Side-chain replacements in a nanobody against a transcription antitermination protein

The target, a transcription antitermination protein from Halobacteriales, possibly a single domain of it: MNAADFLDGIRQEQQTELSRLGSSKSLYADTEGEMEEDAVLAAVADVFYHADSIFEDWADDADGAAADLLADAADLAGEQYGTVAGELDDHEPGDPSPLAEYLQGLDTDPERVAGVLGWALVVDNKIGQAVGFFVGQASPGTASTFRDVRGTVESLVDDAPDVLVDVCDSSDDEELAHDAAVGTVQAAYDDYFDTLEDLGVNPKPVC

The starting nanobody: EVQLVESGGGLVQAGGSLRLSCVASGITVEESALAWYRQPPGNERDWVATIMDSHPSYADSVKGRFTVSRDNAKNTLYLQMNSLEPEDTATYYCWDLFTNIWGQGTLVTVSS

Folding the sequences together gives this model.
Amino acid sequence: MNAADFLDGIRQEQQTELSRLGSSKSLYADTEGEMEEDAVLAAVADVFYHADSIFEDWADDADGAAADLLADAADLAGEQYGTVAGELDDHEPGDPSPLAEYLQGLDTDPERVAGVLGWALVVDNKIGQAVGFFVGQASPGTASTFRDVRGTVESLVDDAPDVLVDVCDSSDDEELAHDAAVGTVQAAYDDYFDTLEDLGVNPKPVC
Amino acid sequence: EVQLVESGGGLVQAGGSLRLSCVASGITVEESALAWYRQPPGNERDWVATIMDSHPSYADSVKGRFTVSRDNAKNTLYLQMNSLEPEDTATYYCWDLFTNIWGQGTLVTVSS
Repeated sequence: MNAADFLDGIRQEQQTELSRLGSSKSLYADTEGEMEEDAVLAAVADVFYHADSIFEDWADDADGAAADLLADAADLAGEQYGTVAGELDDHEPGDPSPLAEYLQGLDTDPERVAGVLGWALVVDNKIGQAVGFFVGQASPGTASTFRDVRGTVESLVDDAPDVLVDVCDSSDDEELAHDAAVGTVQAAYDDYFDTLEDLGVNPKPVC
Repeated sequence: EVQLVESGGGLVQAGGSLRLSCVASGITVEESALAWYRQPPGNERDWVATIMDSHPSYADSVKGRFTVSRDNAKNTLYLQMNSLEPEDTATYYCWDLFTNIWGQGTLVTVSS
């Protein structure tokens, strides 16, 4: 297994899904069309809130390089939840998303490290769109905060593939990792697609 | 180059109605997520309504009184405002989510 080839393979296979998850339609789905700053903040806060507890539990069960990465991911999620929720008066986290529910079902270290990669790829795209939203709303302080949040998530994208090389001992492990990364992105994408269809919005991007 | 031009503002008595227009160029309203915002005098800008494809969304303060719509043939976004209240007095702006372009606004004054 080559770390860069694994990452590139996931991005290529999931190119359409990731592009759509980073679109204005994804932001619209996450807020059900409520284009209000607090609605966007609440949606992003929920993503970090649920990931924090999942990654913390995984870190407690893992060994070696996997445990280190999962602990770093948990710390990141908890810190960024605090940063985003701190912009809100009083945040009440929602129920776990389909993305969070998918992650909860991953069992092995190869799957869980790949789940962190998939999660980080999804979140990187969504935060990128949120930055654009806050710029457009003339909220440069919040936009700057979200650029910083995005940068921390990108560190997981950079680090997780190297850890996968260490934790995958067989081609079976590599296949589990691949399926978990793809499955994580697909869980987010299916939620995006179903949410927009329920709203009566065409899930396919305009270009 | 993208432009959004609002019109239809004016003075209206409480309980009255007014329809705002936002004519777009450089984008296609049918393929965009378009919104109305308003800025009351001396206050921050507030979200009013959004429309994408067949889905409109409304701020609680205007639900049931305002209707967002569009005419694709005229490339125009509309805001129908009924049962107007003095608190609806503001400059109304249209905005495109995909390009982050704002119009210059149209003033609505609702007198008691």

The site combined helical residues of the target, including Ser24, Lys25, Tyr28 and Phe133, with loops around Gly33 and Val201. Numbering is sequential along each chain and follows no antibody scheme. All structures and binding outcomes here were computed, and none came from an assay.

In the starting model, the binder's CDR2 loop reached from target Gly33 across Tyr28 to Asn202, while CDR3 lay against target Ser24, Met35, Phe133 and Val206. The framework also took part: binder Tyr37 hydrogen-bonded to target Gln137 and the Met35 backbone, Trp47 rested on target residues 34 to 36, and Trp102 bonded to the backbone of target Gly136. Each design was compared with the best so far, called the parent, and only a predicted improvement was carried forward.

Swapping in L97M was predicted to leave the nanobody an equally good binder. In CDR3, Leu97 had rested on target Ser24 and Met35. Methionine kept these neighbours and reached Leu27 as well, but exchanging one medium-sized nonpolar side chain for another apparently changed little.

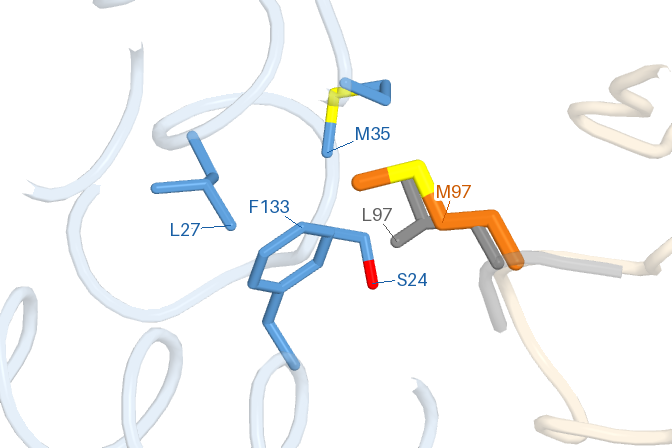
L97M beside target Ser24, Leu27, Met35 and Phe133, with the old side chain gray, the new one orange and target residues blue. Dashes in these pictures mark polar contacts in a single prediction; a bond that most other predictions lack is treated as absent in the text.

Set against the parent, S57M was predicted to be worse. Ser57 in CDR2 had hydrogen-bonded to the backbone of target Glu32 and touched Gly33. Methionine lay against Gly33 and Glu34 without that bond, and binder Thr50 lost its own bond to the Gly33 backbone. The longer side chain probably disturbed a close fit against this loop.

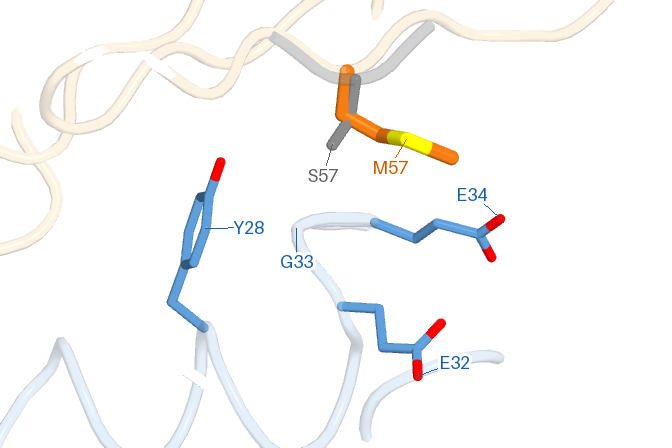
S57M with target Tyr28, Glu32, Gly33 and Glu34.

D53E, when compared with the parent, produced tighter predicted binding. Asp53 in CDR2 had touched target Val201 and hydrogen-bonded to the Asn202 backbone. Glutamate preserved both interactions, packed against Asn202 and formed a salt bridge with target Lys25. Its extra methylene presumably brought the same negative charge within reach of the lysine. This design became the parent.

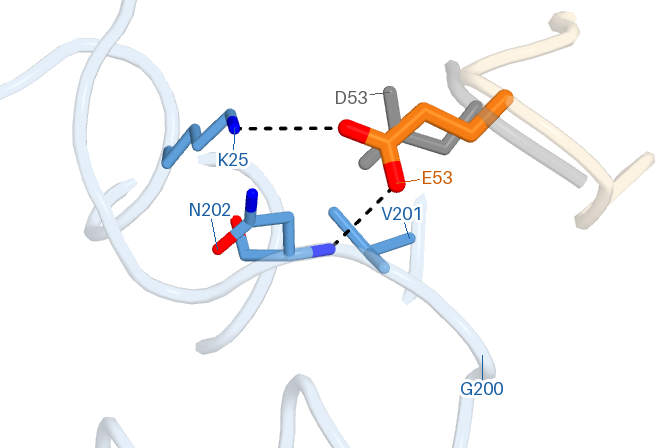
D53E with target Lys25, Gly200, Val201 and Asn202.

Introducing E53T+S54M+N100L was predicted to make a far weaker binder, and the complex could not be modelled reliably. The replacements removed the acid that paired with target Lys25, the serine that bonded to the Gly200 backbone, and the CDR3 asparagine that bonded to the Gly132 backbone. Their separate effects could not be distinguished.

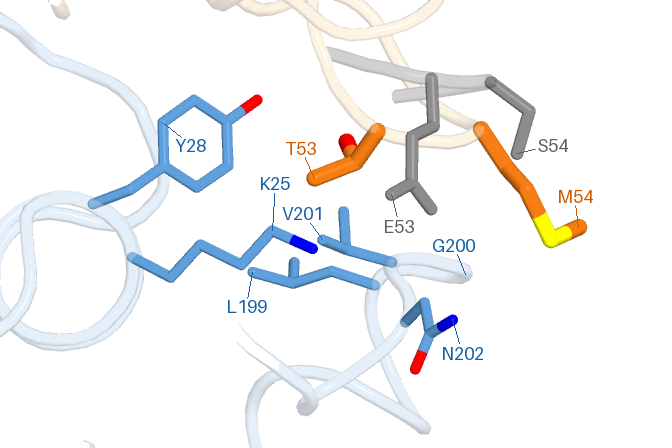
E53T and S54M laid onto the earlier design's pose, near target Lys25, Tyr28 and residues 199 to 202.

H55V came out worse than the parent in the prediction. His55 in CDR2 had hydrogen-bonded to target Tyr28 through both side chain and backbone, and packed against Tyr28 and Leu199. Valine touched Gly200 and Val201 instead, and binder Ser57 lost its bond to target Glu32. A short nonpolar branch seemed a poor substitute for the polar ring.

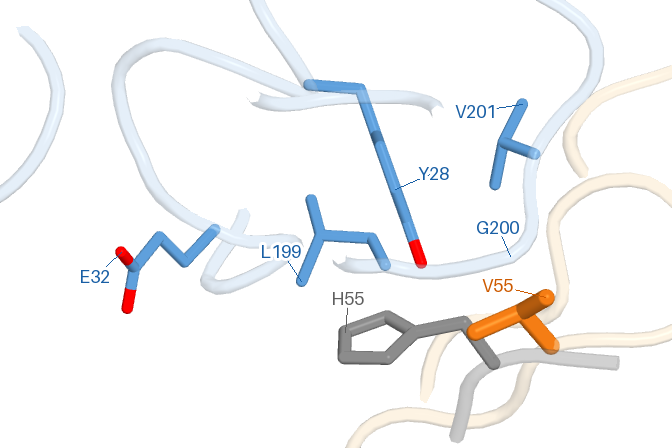
H55V with target Tyr28, Glu32, Leu199, Gly200 and Val201.

S57G gave much looser computed binding than the parent. Glycine made no lasting contact where serine had met target Glu32 and Gly33, and the bond from binder Thr50 to Gly33 again disappeared. With no side chain and a freer backbone, this part of CDR2 may have been less firmly seated.

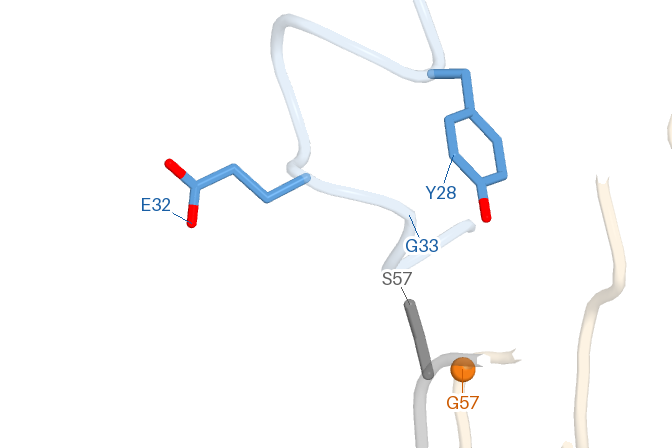
S57G with target Tyr28, Glu32 and Gly33.

Swapping in M52R was predicted to weaken the binder greatly, leaving no dependable model of the complex. Met52 in CDR2 had nestled among target Lys25, Tyr28 and Val201. Arginine would have put a bulky positive group into largely nonpolar surroundings beside a lysine, a plausible cause of the loss.

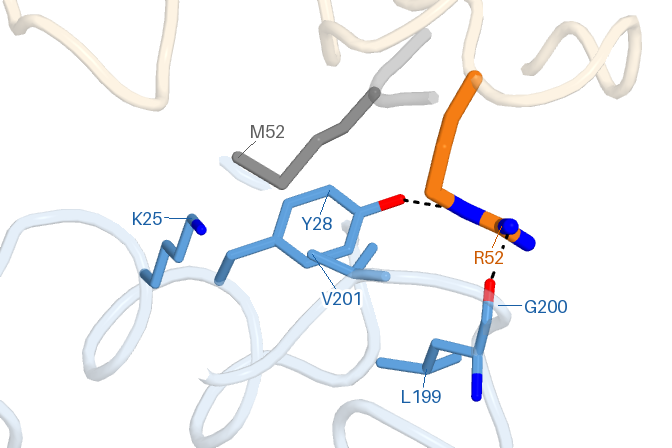
M52R with target Lys25, Tyr28, Leu199, Gly200 and Val201.

Relative to the parent, M52L+S57A+L97W was predicted to be better. Leu52 kept the methionine's neighbours, and Ala57 still touched target Gly33 despite giving up the bond to Glu32. Trp97 retained the leucine's contacts, extended to target Leu27, Gln129, Gly132 and Phe133, and hydrogen-bonded to the Ser24 backbone. Its broad indole ring changed the contacts most, although no replacement could be credited alone. All three passed into the new parent.

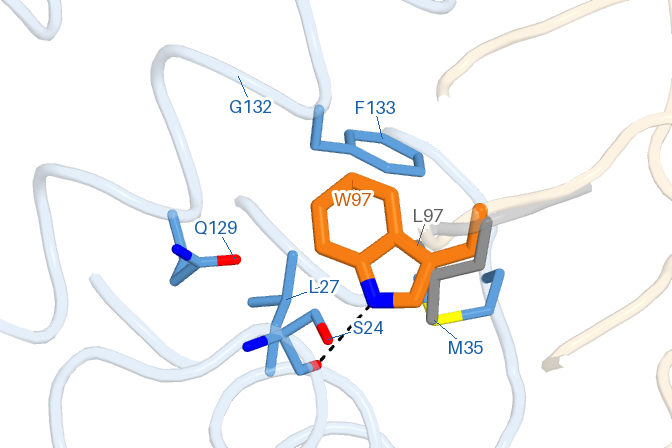
L97W with target Ser24, Leu27, Met35, Gln129, Gly132 and Phe133.

F98R produced far looser predicted binding than this parent. Phe98 in CDR3 had covered target Ser24, Lys25 and Val206, whereas arginine only grazed Val206. The loss of the ring's packing probably mattered, perhaps compounded by a positive charge near Lys25.

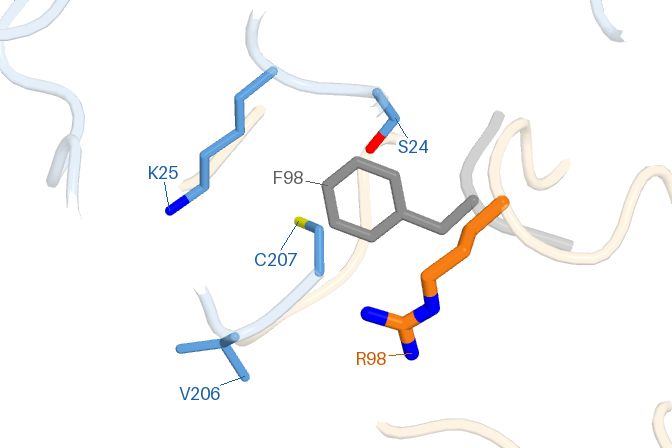
F98R with target Ser24, Lys25, Val206 and Cys207.

Putting in F98N was predicted to leave a weaker binder than the parent. Asparagine hydrogen-bonded to target Ser24 but gave up the phenylalanine's packing, and binder Trp97 lost its bond to the Ser24 backbone. Both replacements suggested that position 98 needed nonpolar surface more than a polar group.

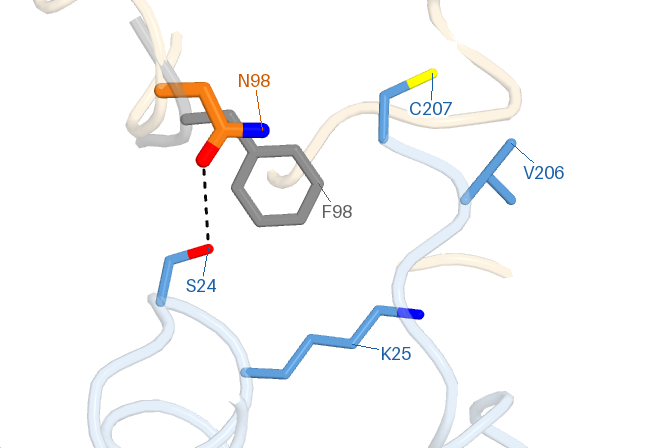
F98N with target Ser24, Lys25, Val206 and Cys207.

Against the parent, P56R was computed to be better. Neither proline nor arginine at this CDR2 position made steady contact with the target, and binder His55 even lost its backbone bond to target Tyr28. The contacts therefore did not explain the gain. Arg56 was carried forward into the new parent.

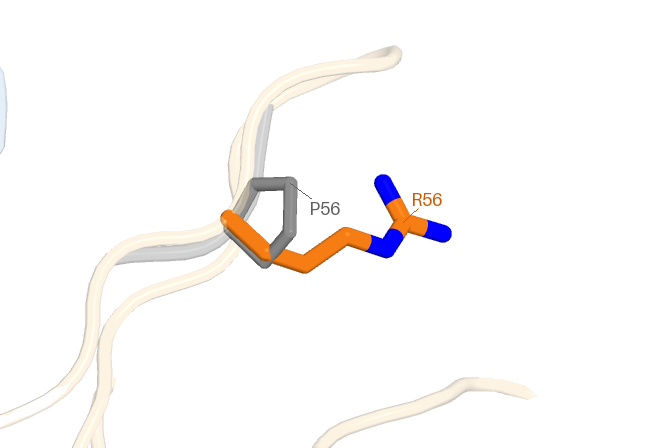
P56R, with no target residue close enough to be drawn.

T50R+F98L+N100F led to much looser predicted binding, with no trustworthy placement on the target. In the parent, Thr50 in CDR2 touched target Tyr28 and bonded to the Gly33 backbone, Phe98 covered Ser24, Lys25 and Val206, and Asn100 rested on Gly136. Crowding at positions 50 or 100 and loss of the ring at 98 were all possible causes.

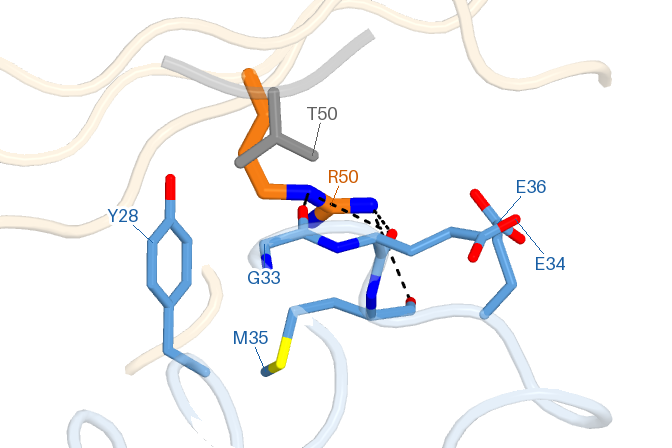
T50R with target Tyr28, Gly33, Glu34, Met35 and Glu36.

Swapping in E53D+S54A+W97F was predicted to weaken the binder. Asp53 lacked the salt bridge to target Lys25, while Ala54 still bonded to Gly200, backbone to backbone. Phe97 kept most of the tryptophan's packing but lost Gly132 and the bond to Ser24. In the framework, binder Arg45 gained a bond to the backbone of target Gln137 as Tyr37 stopped packing on that residue. The result agreed with the earlier advantage of glutamate over aspartate, though the other replacements may have contributed.

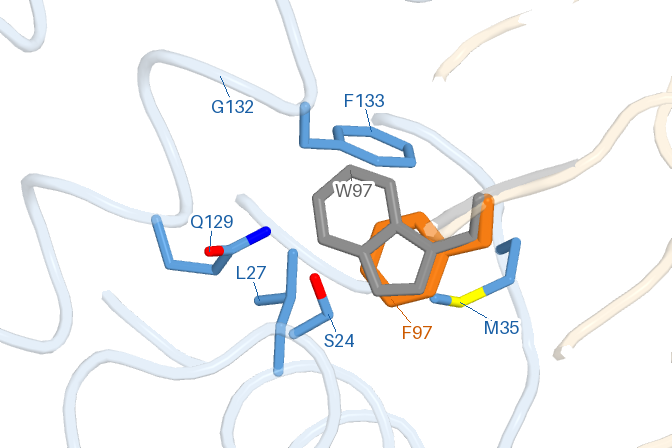
W97F with target Ser24, Leu27, Met35, Gln129, Gly132 and Phe133.

T50M was predicted to be about equivalent to the parent. Methionine gave up the threonine's bond to target Gly33 but packed against Tyr28, Gly33 and Met35. Elsewhere, binder Trp47 lost contact with target Met35, Trp97 reached Gln129, and Asn100 regained its bond to Gly132. Gains and losses appeared to balance, and Thr50 stayed.

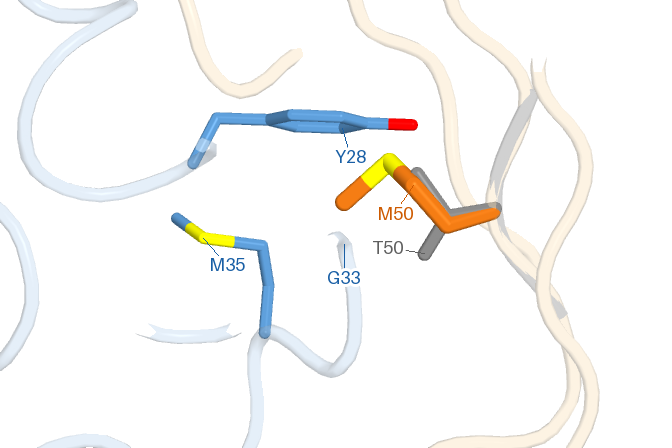
T50M with target Tyr28, Gly33 and Met35.

H55V, now made in the later parent, produced far looser predicted binding and no reliable model. Valine again removed the ring that bonded to target Tyr28 and packed against Tyr28 and Leu199. The penalty was larger than before, showing that a replacement's predicted cost could depend on the surrounding sequence.

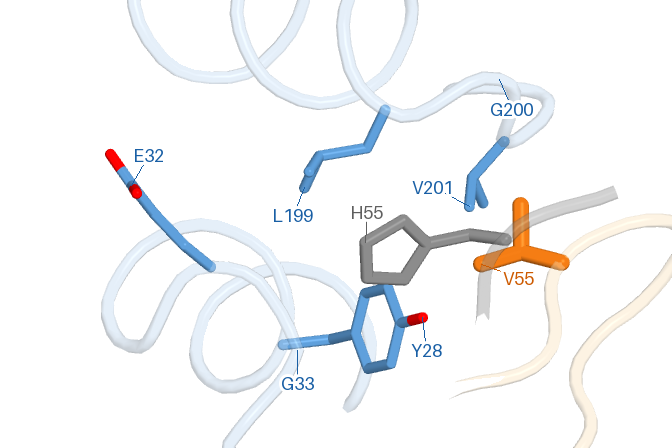
H55V with target Tyr28, Glu32, Gly33, Leu199, Gly200 and Val201.

Introducing S54N was predicted to leave the binder about as good as the parent. Ser54 had bonded to the backbone of target Gly200; asparagine did so through its own backbone and also packed there. New contacts from binder Glu31 to target Val206 and from Trp97 to Gln129 brought no evident benefit.

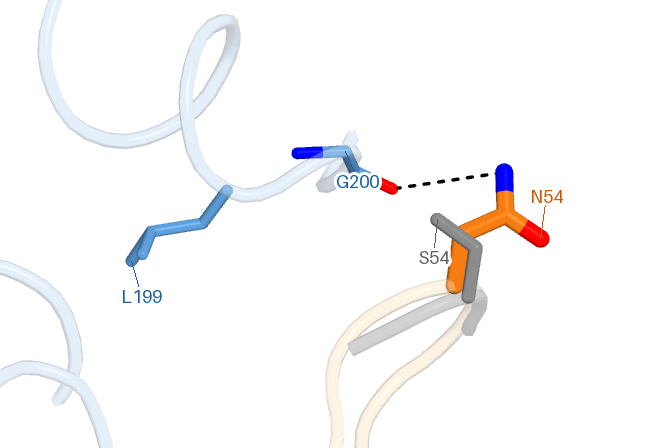
S54N with target Leu199 and Gly200.

S54R likewise matched the parent in the prediction. Arginine lay against target Gly200 without the serine's hydrogen bond. That bond therefore seemed dispensable, and the position appeared tolerant of both size and charge.

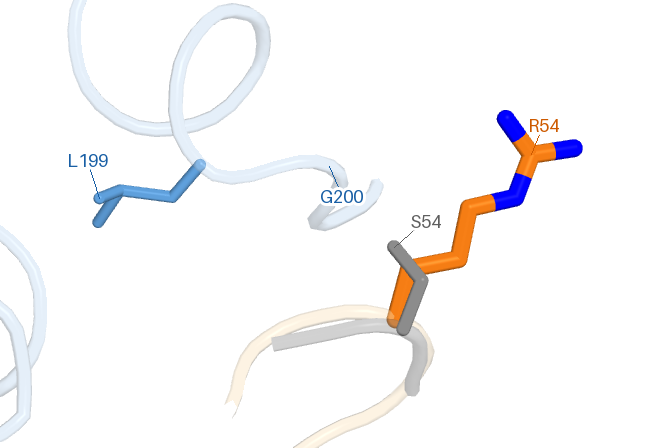
S54R with target Leu199 and Gly200.

H55F, compared with the parent, gave much looser predicted binding. Phenylalanine still packed against target Tyr28 and Leu199 and also touched Glu32, but it could not supply the hydrogen bond to Tyr28, and binder Ala57 lost contact with Gly33. Together with the valine results, this suggested that histidine's polarity and compact ring mattered beyond packing alone.

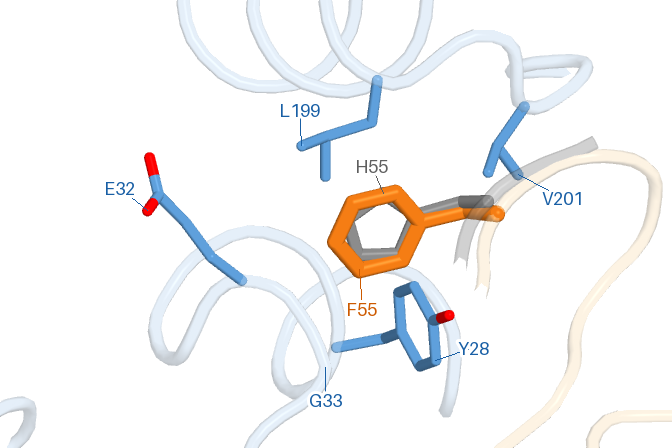
H55F with target Tyr28, Glu32, Gly33, Leu199 and Val201.

The best design overall carried M52L+D53E+P56R+S57A+L97W. It was predicted to bind far better than the starting nanobody, and its interface was modelled with confidence.

The final sequence: EVQLVESGGGLVQAGGSLRLSCVASGITVEESALAWYRQPPGNERDWVATILESHRAYADSVKGRFTVSRDNAKNTLYLQMNSLEPEDTATYYCWDWFTNIWGQGTLVTVSS

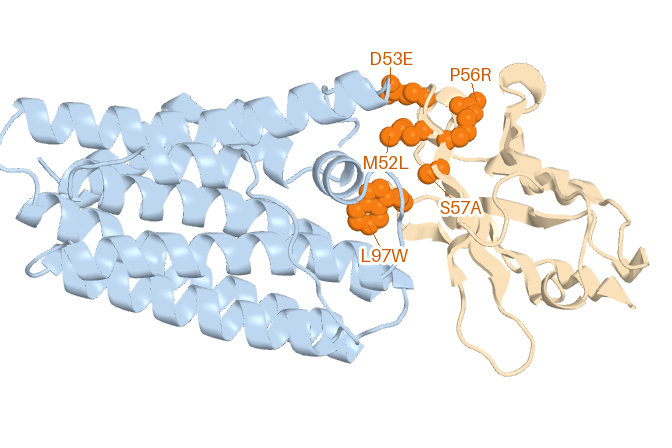
The whole final complex, with the target pale blue, the binder pale orange and side chains that differ from the start as orange spheres.

For this target, the predictions favored a CDR2 with a nonpolar residue at 52 against target Tyr28 and Val201, a glutamate at 53 to reach Lys25, and a histidine at 55 to bond with Tyr28. Position 57 suited a small side chain, serine or alanine, against target Gly33. In CDR3 they favored Phe98 over target Ser24, Lys25 and Val206, and Trp97 between Ser24 and Phe133, although tryptophan was introduced only in combination. Binder Tyr37, Trp47, Trp95 and Trp102 completed the interface but were never varied.

Position 50 accepted threonine or methionine, position 54 accepted serine, asparagine or arginine, and Arg56 was favored without an evident contact. The predictions argued against arginine at 52, arginine or asparagine at 98, valine or phenylalanine at 55, and glycine or methionine at 57.